The binder covered a helical surface of bacterial methylglyoxal synthase, where a patch of nonpolar and aromatic side chains is bordered by acidic ones. It was a 76-residue minibinder that laid its first helix along this patch, with further contacts from its strands. All structures and binding outcomes described here were computed, not measured.

Target sequence: MNVGIIAHNSKKPLIEDFCIAYKNILAKHQVYATGTTGRRIEEVTNLHVHKFLPGSMGGDKQFTEMIERGDIDMVIFFYNPAMIDQKEPDVYQISRCCDQYNIPIATNIATAESLILGLDHGDLDWRLNK

Starting binder sequence: MSPAEEQRIEDLWRRRALRIILKHSEEFRARGLKVSTELRENEFLVIAEDSRGPVFVARIVPAGGGGVEATEEWLR

The predicted pose of the binder on its target:
Amino acid sequence: MNVGIIAHNSKKPLIEDFCIAYKNILAKHQVYATGTTGRRIEEVTNLHVHKFLPGSMGGDKQFTEMIERGDIDMVIFFYNPAMIDQKEPDVYQISRCCDQYNIPIATNIATAESLILGLDHGDLDWRLNK
Amino acid sequence: MSPAEEQRIEDLWRRRALRIILKHSEEFRARGLKVSTELRENEFLVIAEDSRGPVFVARIVPAGGGGVEATEEWLR
């Protein structure tokens, strides 16, 4: 299955620790991330990550286009609630896209854990029956 | 013990271990230390380093029933 991962800059250490903790589950699937986040995930986990462009250079659009095609099965997006840097991915845009196409999205550790464990248990297999 | 209960116990200790990892990672990174986390077969290691080398190590292992046991060592 295809796991999309996005993080605001202040949350990139959090994504790294999450991916280390669940590396053995992620290794069974394809990980997609924006360029900087993808590089950091590869560095700390040694997983292969498909990297989009940086978010400021069209990576967000590449990501939402995959969601619209049905090519992303779940999303993990750890964002900064203060939303100070306008160059960072917009959580409203990504969240709305996921809602429109019925894609599970997790925006915090507790939800992301439930979702990644659900993935490992086969809870997303309903997506395979179009 | 059923496979489903074994899975639940495994899931529970991973969630508990991650909270300990995040506590150390956030605290030491805020102090300007380099933090490394490793997953081994059945444990997590958290290592904090300064320019002279490691200063702190935590080892996090399952303790049964979904519990965790963390041992912490300050090296300097």

Each design was made from, and compared with, the incumbent, meaning the best binder up to that point. Residues belong to the binder unless assigned to the target.

Design 1 changed glutamine 7 to tyrosine, arginine 15 to aspartate, leucine 18 to glycine and isoleucine 21 to arginine. Bearing these edits, the binder was predicted to bind far less strongly, and could not be placed reliably. Leu18 had rested against target Asp17, Ala21, Ile109 and Glu113, and Arg15 had formed a salt bridge with that glutamate. Lost packing, charge repulsion and a helix loosened by glycine were all plausible causes.

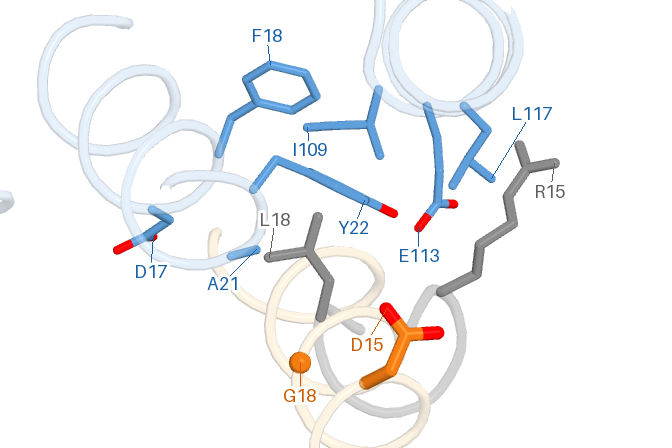
Leucine 18 to glycine and arginine 15 to aspartate near target Ala21, Ile109 and Glu113, with old side chains gray, new ones orange and target residues blue. Here and below, any dashes link polar atoms that lie close in one sampled model; the text goes by what most predictions agree on, which may be fewer bonds.

Design 2 changed serine 25 to alanine. In the presence of this edit, modelled binding appeared unaffected, and the incumbent was retained. Ser25 had hydrogen-bonded to target Asp17, which alanine only grazed, suggesting that the bond contributed little.

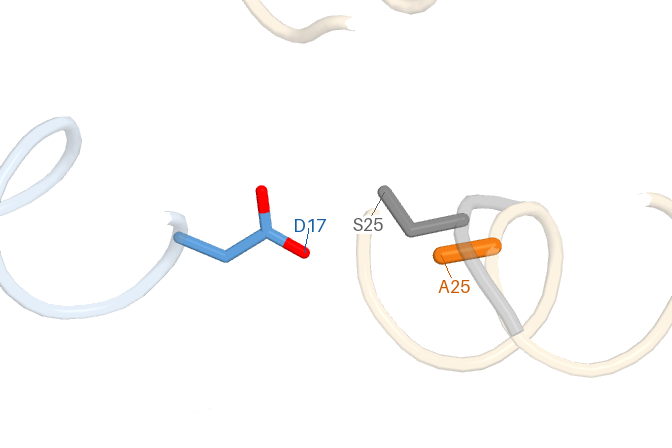
Serine 25 to alanine beside target Asp17.

Design 3 changed arginine 29 to glutamine. The resulting complex was predicted to be far looser than the incumbent's, with no dependable binding orientation. Arg29 had lain against target Pro13 and paired with target Asp17. The shorter, neutral glutamine cannot form that salt bridge, which may have anchored this end of the helix.

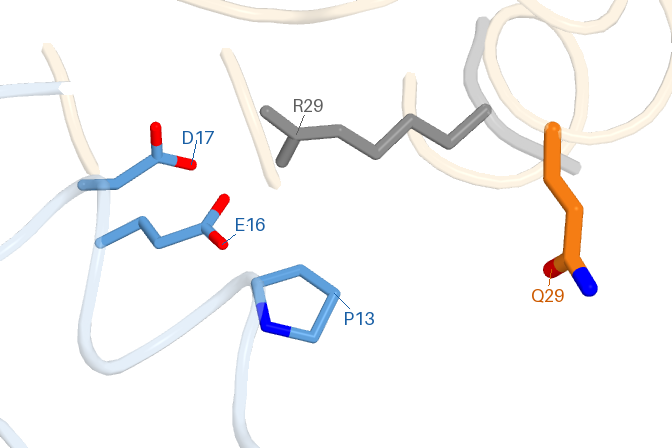
Arginine 29 to glutamine, overlaid on the earlier pose, with target Pro13, Glu16 and Asp17.

Design 4 changed glutamine 7 to arginine, arginine 15 to lysine, serine 25 to tyrosine and arginine 29 to glutamate. The expected effect was much weaker binding. The binder shifted: Lys15 met target Tyr22 instead of Glu113, Glu29 paired with target Lys11 instead of Asp17, and Arg7 and Tyr25 touched target Asn24 and Leu14, respectively. These contacts apparently could not replace the original ones.

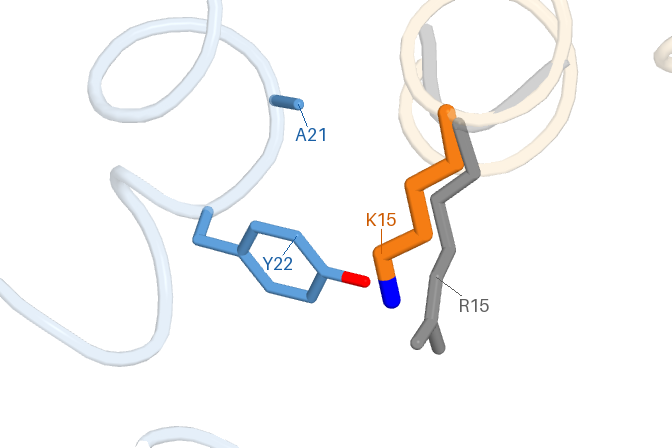
Arginine 15 to lysine near target Ala21 and Tyr22, with the old binder overlaid on the new pose.

Design 5 changed isoleucine 21 to glutamate, leucine 22 to arginine, arginine 29 to valine and leucine 39 to isoleucine. With these edits, the binder was predicted to bind less strongly. It adopted a different pose, in which Arg22 brushed target Asn129 and the other three made no lasting contact. Ile21, Leu22 and Arg29 had all met target Asp17, so charging two nonpolar positions while removing the salt bridge may have dislodged the helix.

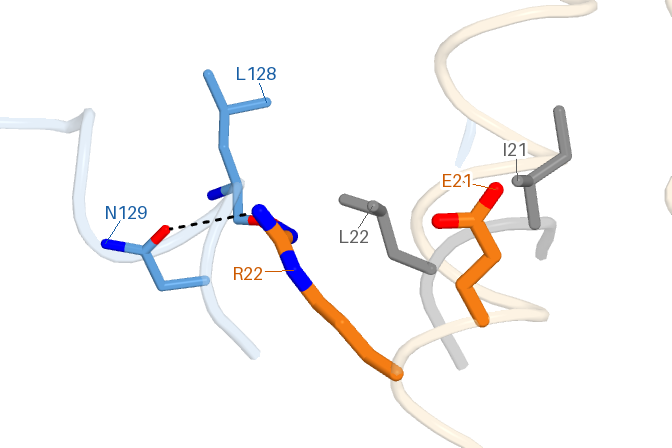
Leucine 22 to arginine and isoleucine 21 to glutamate with target Leu128 and Asn129, the old binder overlaid on the new pose.

Design 6 changed arginine 19 to methionine, arginine 29 to glutamine and phenylalanine 44 to arginine. In their presence, computed binding appeared greatly enhanced, and this design became the incumbent. Positions 19 and 29 lost their salt bridges to target Glu113 and Asp17, and Arg44 only skimmed target Ala21 and Asn24. Elsewhere, Leu18 gained packing against target Phe18, and Arg14 against target Ile25. Better seating of the helix may have helped, but the contacts did not readily explain so large a gain, especially as Gln29 alone had been harmful.

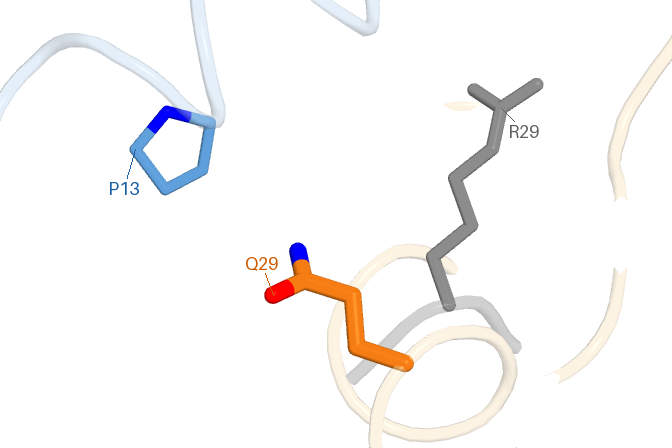
Arginine 29 to glutamine near target Pro13, with the old binder overlaid on the new pose.

Design 7 changed aspartate 11 to arginine, leucine 18 to phenylalanine, glutamate 26 to aspartate and valine 35 to isoleucine. The modelled complex was far looser than the incumbent's, and its geometry was uncertain. Leu18 had been enclosed by target residues including Phe18, Tyr22 and Ile109, perhaps leaving no room for a ring. Replacing Asp11, which had hydrogen-bonded to target His121, could also have contributed.

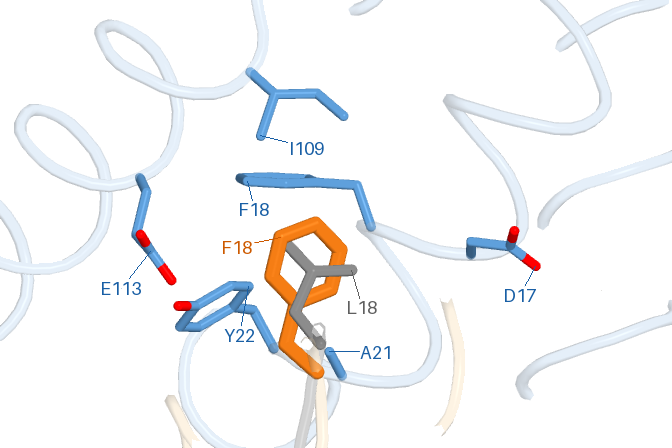
Leucine 18 to phenylalanine among target Phe18, Ala21, Tyr22 and Ile109.

Design 8 changed glutamine 29 back to arginine. The predicted effect was stronger binding, and this design, still carrying Met19 and Arg44, became the incumbent. Where glutamine had scarcely reached target Pro13, arginine packed against it, hydrogen-bonded to its backbone and formed salt bridges with target Glu16 and Asp17. Single edits in two backgrounds thus favored a long, positive side chain at this acidic edge.

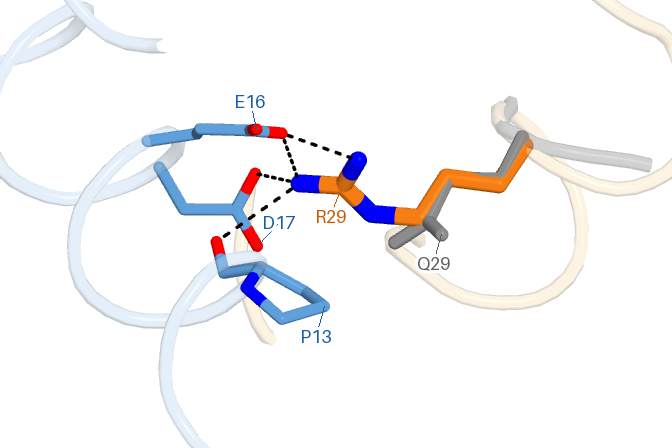
Glutamine 29 to arginine beside target Pro13, Glu16 and Asp17.

Design 9 changed glutamine 7 to alanine, aspartate 11 to serine, valine 46 to isoleucine and valine 55 to alanine. Bearing these edits, the binder was expected to bind far less strongly. Ala7 no longer reached target His121, and Ser11 lost the hydrogen bond to it and most contact with target Leu117. The shorter side chains probably loosened this end of the helix, although the strand edits, away from the interface, might have disturbed the fold.

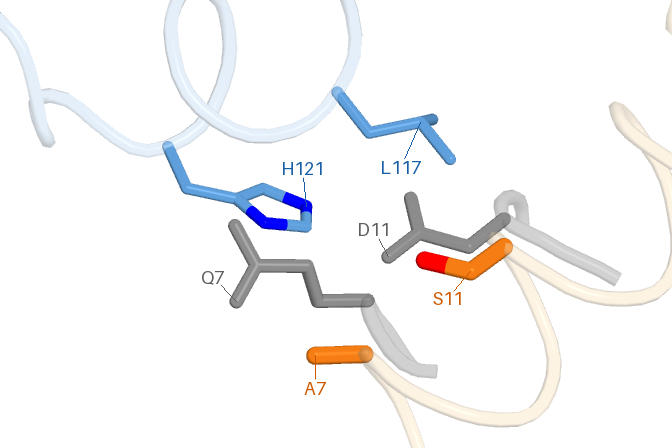
Aspartate 11 to serine and glutamine 7 to alanine near target Leu117 and His121.

Design 10 changed serine 25 to arginine. With this edit present, predicted binding appeared diminished. A salt bridge replaced the hydrogen bond to target Asp17, so the contacts alone did not explain the decline. Since alanine had been tolerated, a bulky arginine may have crowded an aspartate already engaged by Arg29.

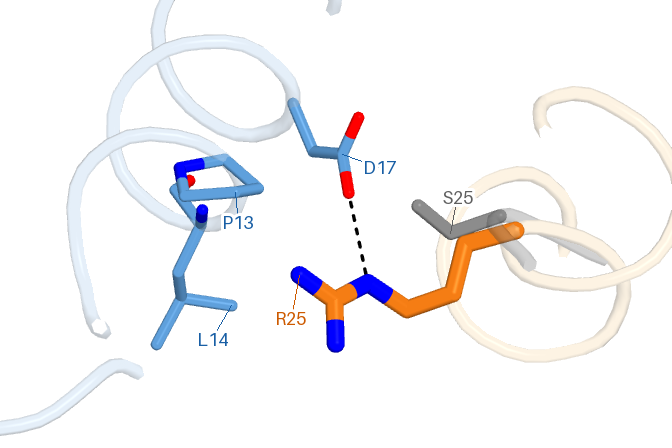
Serine 25 to arginine near target Pro13, Leu14 and Asp17.

Design 11 changed glutamate 6 to lysine, arginine 14 to phenylalanine, methionine 19 to arginine and arginine 44 to phenylalanine. The complex was predicted to be tighter than the incumbent's, and all four edits were carried forward. Arg14 had paired with target Asp120 but lain near the like charge of target Lys28. Phe14 shed both interactions and lay against target Tyr22, Asn24 and Ile25, a surface plausibly suited to a nonpolar ring. Arg19 regained its salt bridge to target Glu113, and Thr37 gained contact with target Ile20, while Phe44 made only glancing contact and Lys6 none that persisted. No single edit could be credited.

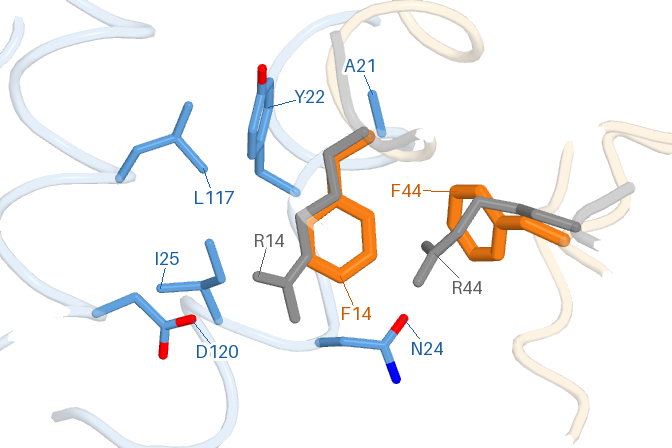
Arginines 14 and 44 to phenylalanine near target Ala21, Tyr22, Asn24, Ile25 and Asp120.

Design 12 changed glutamine 7 to glutamate, phenylalanine 14 to histidine, valine 35 to threonine and glycine 64 to aspartate. The computed effect was much weaker binding, without a trustworthy pose. Phe14 had covered target Tyr22 and Ile25, and Val35 target Ile20. More polar replacements probably suited these surfaces poorly.

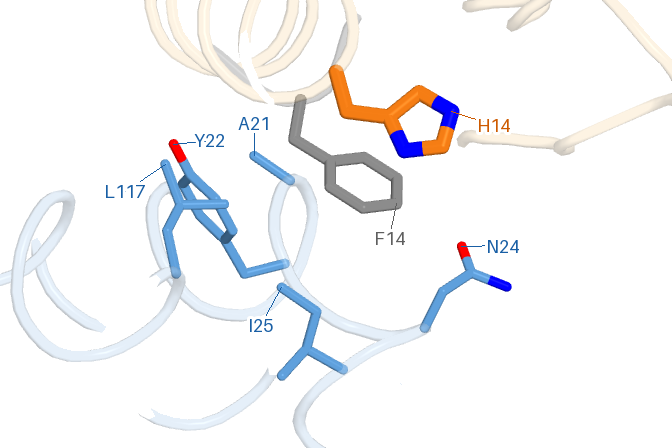
Phenylalanine 14 to histidine, overlaid on the earlier pose, with target Tyr22, Asn24 and Ile25.

Design 13 changed aspartate 11 to histidine, arginine 15 to proline, leucine 18 to arginine and leucine 22 to asparagine. Carrying these edits, the binder was predicted to bind far less strongly. It shifted, losing the hydrogen bond to target His121 and the salt bridges to target Glu113, while Arg18 kept only target Ala21 and Tyr22 as partners. Proline may have distorted the helix, and a charge at position 18 was probably costly to bury.

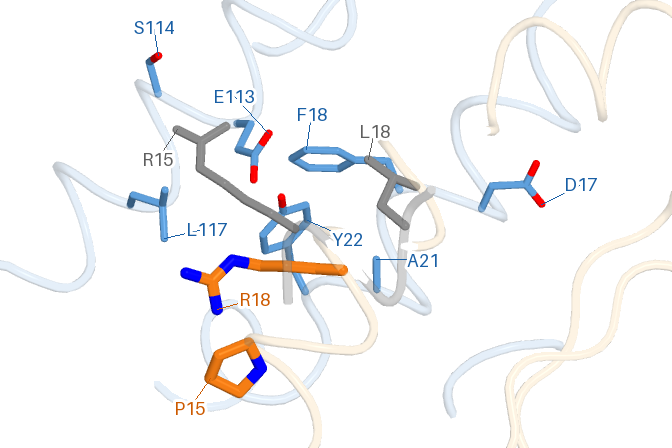
Leucine 18 to arginine and arginine 15 to proline near target Ala21, Tyr22, Glu113 and Leu117.

Design 14 changed glycine 64 to proline. In its presence, modelled binding appeared unchanged, and the edit was not kept. Neither residue made sustained contact with the target, consistent with a position outside the interface.

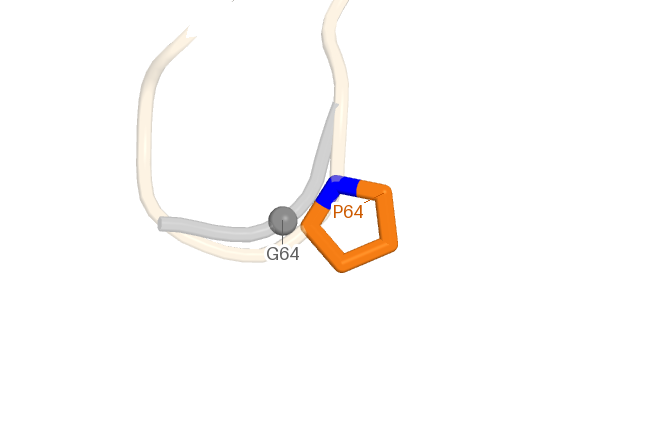
Glycine 64 to proline, with no target residue near enough to be drawn.

Design 15 changed leucine 18 to alanine, isoleucine 21 to glutamate, serine 36 to valine and phenylalanine 44 to serine. The complex was expected to be far looser than the incumbent's, and no reliable arrangement emerged. Alanine probably underfilled the space that Leu18 had occupied. Ile21 had lain against target Asp17, Ile20 and Ala21, where glutamate would face both a like charge and nonpolar groups.

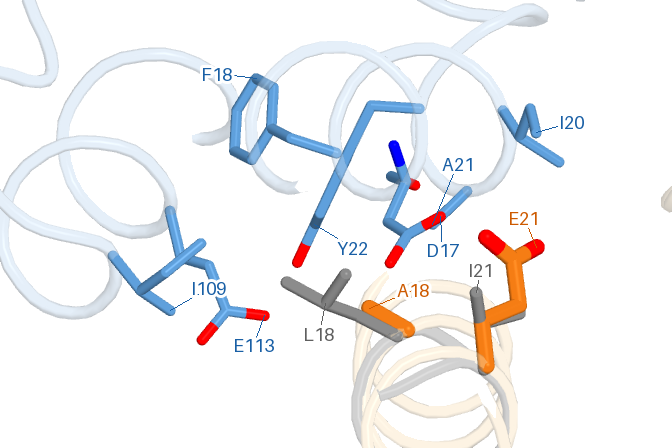
Leucine 18 to alanine and isoleucine 21 to glutamate, overlaid on the earlier pose, with target Asp17, Phe18, Ile20 and Ala21.

Design 16 changed glutamate 5 to glutamine, glutamate 10 to arginine and phenylalanine 14 to tyrosine. The predicted effect was much weaker binding, with the binder's placement unresolved. Of the replaced residues, only Phe14 had consistently touched the target. An added hydroxyl may have fitted poorly beside target Tyr22 and Ile25, though the helix's altered charge could also have mattered.

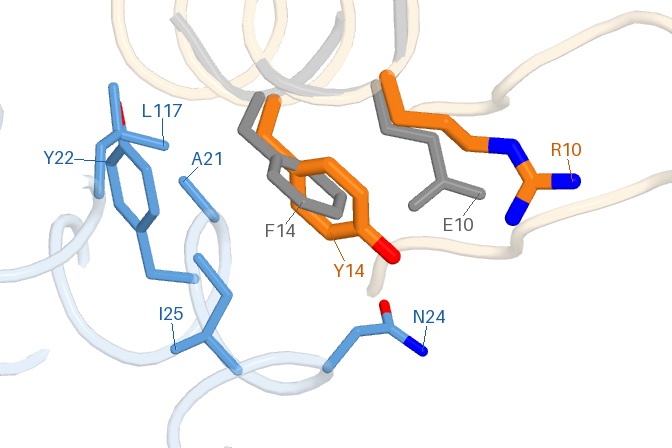
Phenylalanine 14 to tyrosine and glutamate 10 to arginine, overlaid on the earlier pose, with target Tyr22, Asn24 and Ile25.

Design 17 changed glutamine 7 to glutamate, leucine 18 to glutamine, isoleucine 21 to leucine and phenylalanine 44 to methionine. Bearing these edits, the binder was computed to bind far less strongly. Gln18 retained only target Ala21 of leucine's partners, positions 21 and 22 lost target Asp17, and Glu7 hardly reached target His121. A polar amide at the nonpolar center was a plausible, though not isolated, cause.

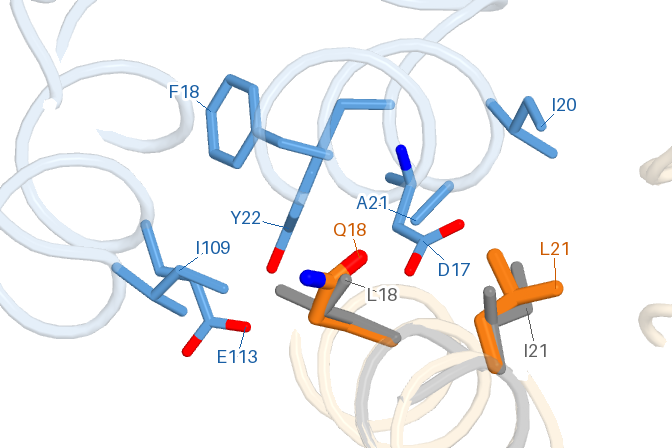
Leucine 18 to glutamine and isoleucine 21 to leucine among target Asp17, Phe18, Ile20, Ala21 and Ile109.

Design 18 changed glutamine 7 to glutamate, isoleucine 9 to valine, phenylalanine 14 to tyrosine and serine 25 to alanine. In their presence, predicted binding appeared greatly diminished, and the binder could not be positioned with confidence. Ala25 had earlier been neutral and Ile9 lay outside the interface. Suspicion therefore fell on position 7, formerly against target His121, and position 14, formerly against target Tyr22 and Ile25.

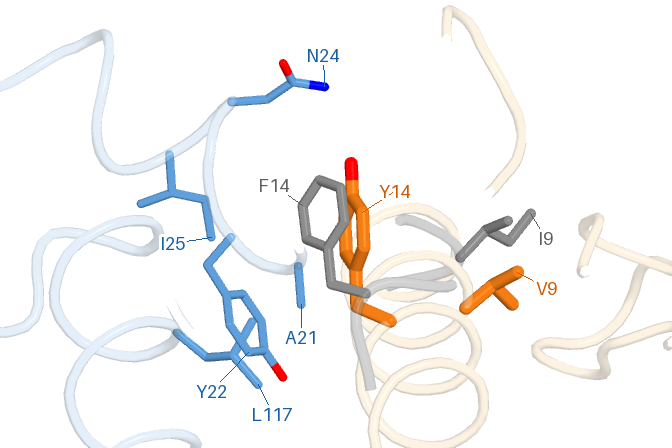
Phenylalanine 14 to tyrosine and isoleucine 9 to valine with target Tyr22, Asn24 and Ile25.

The best binder overall was design 11, which had a confidently modelled interface and was predicted to bind far more strongly than the starting binder. Because positions 19, 29 and 44 had reverted, its only net edits were glutamate 6 to lysine and arginine 14 to phenylalanine. Phe14 was the likelier contributor, since it alone touched the target, but the two were never separated.

Final binder sequence: MSPAEKQRIEDLWFRRALRIILKHSEEFRARGLKVSTELRENEFLVIAEDSRGPVFVARIVPAGGGGVEATEEWLR

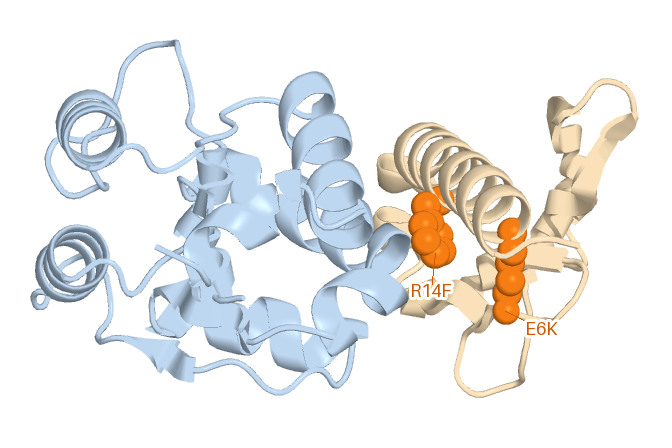
The whole final complex, with the target pale blue, the binder pale orange and side chains that differ from the start as orange spheres.

Overall, the predictions favored a helix with a nonpolar center: Leu18 among target Phe18, Ala21, Tyr22 and Ile109, Phe14 on target Tyr22 and Ile25, and Ile21, supported by Val35 and Thr37, on target Ile20. They favored arginine opposite the acidic borders, most clearly Arg29 at target Glu16 and Asp17, and probably Arg15 at target Glu113, whereas Arg19 seemed dispensable. Polar residues long enough to reach target His121 appeared to suit positions 7 and 11, and a small residue suited position 25. Single edits argued against glutamine at 29 and arginine at 25. Combined edits argued, less directly, against shrinking, enlarging or adding polarity to Leu18, and against histidine or tyrosine at 14, a charge at 21, and glycine or proline within the binding helix.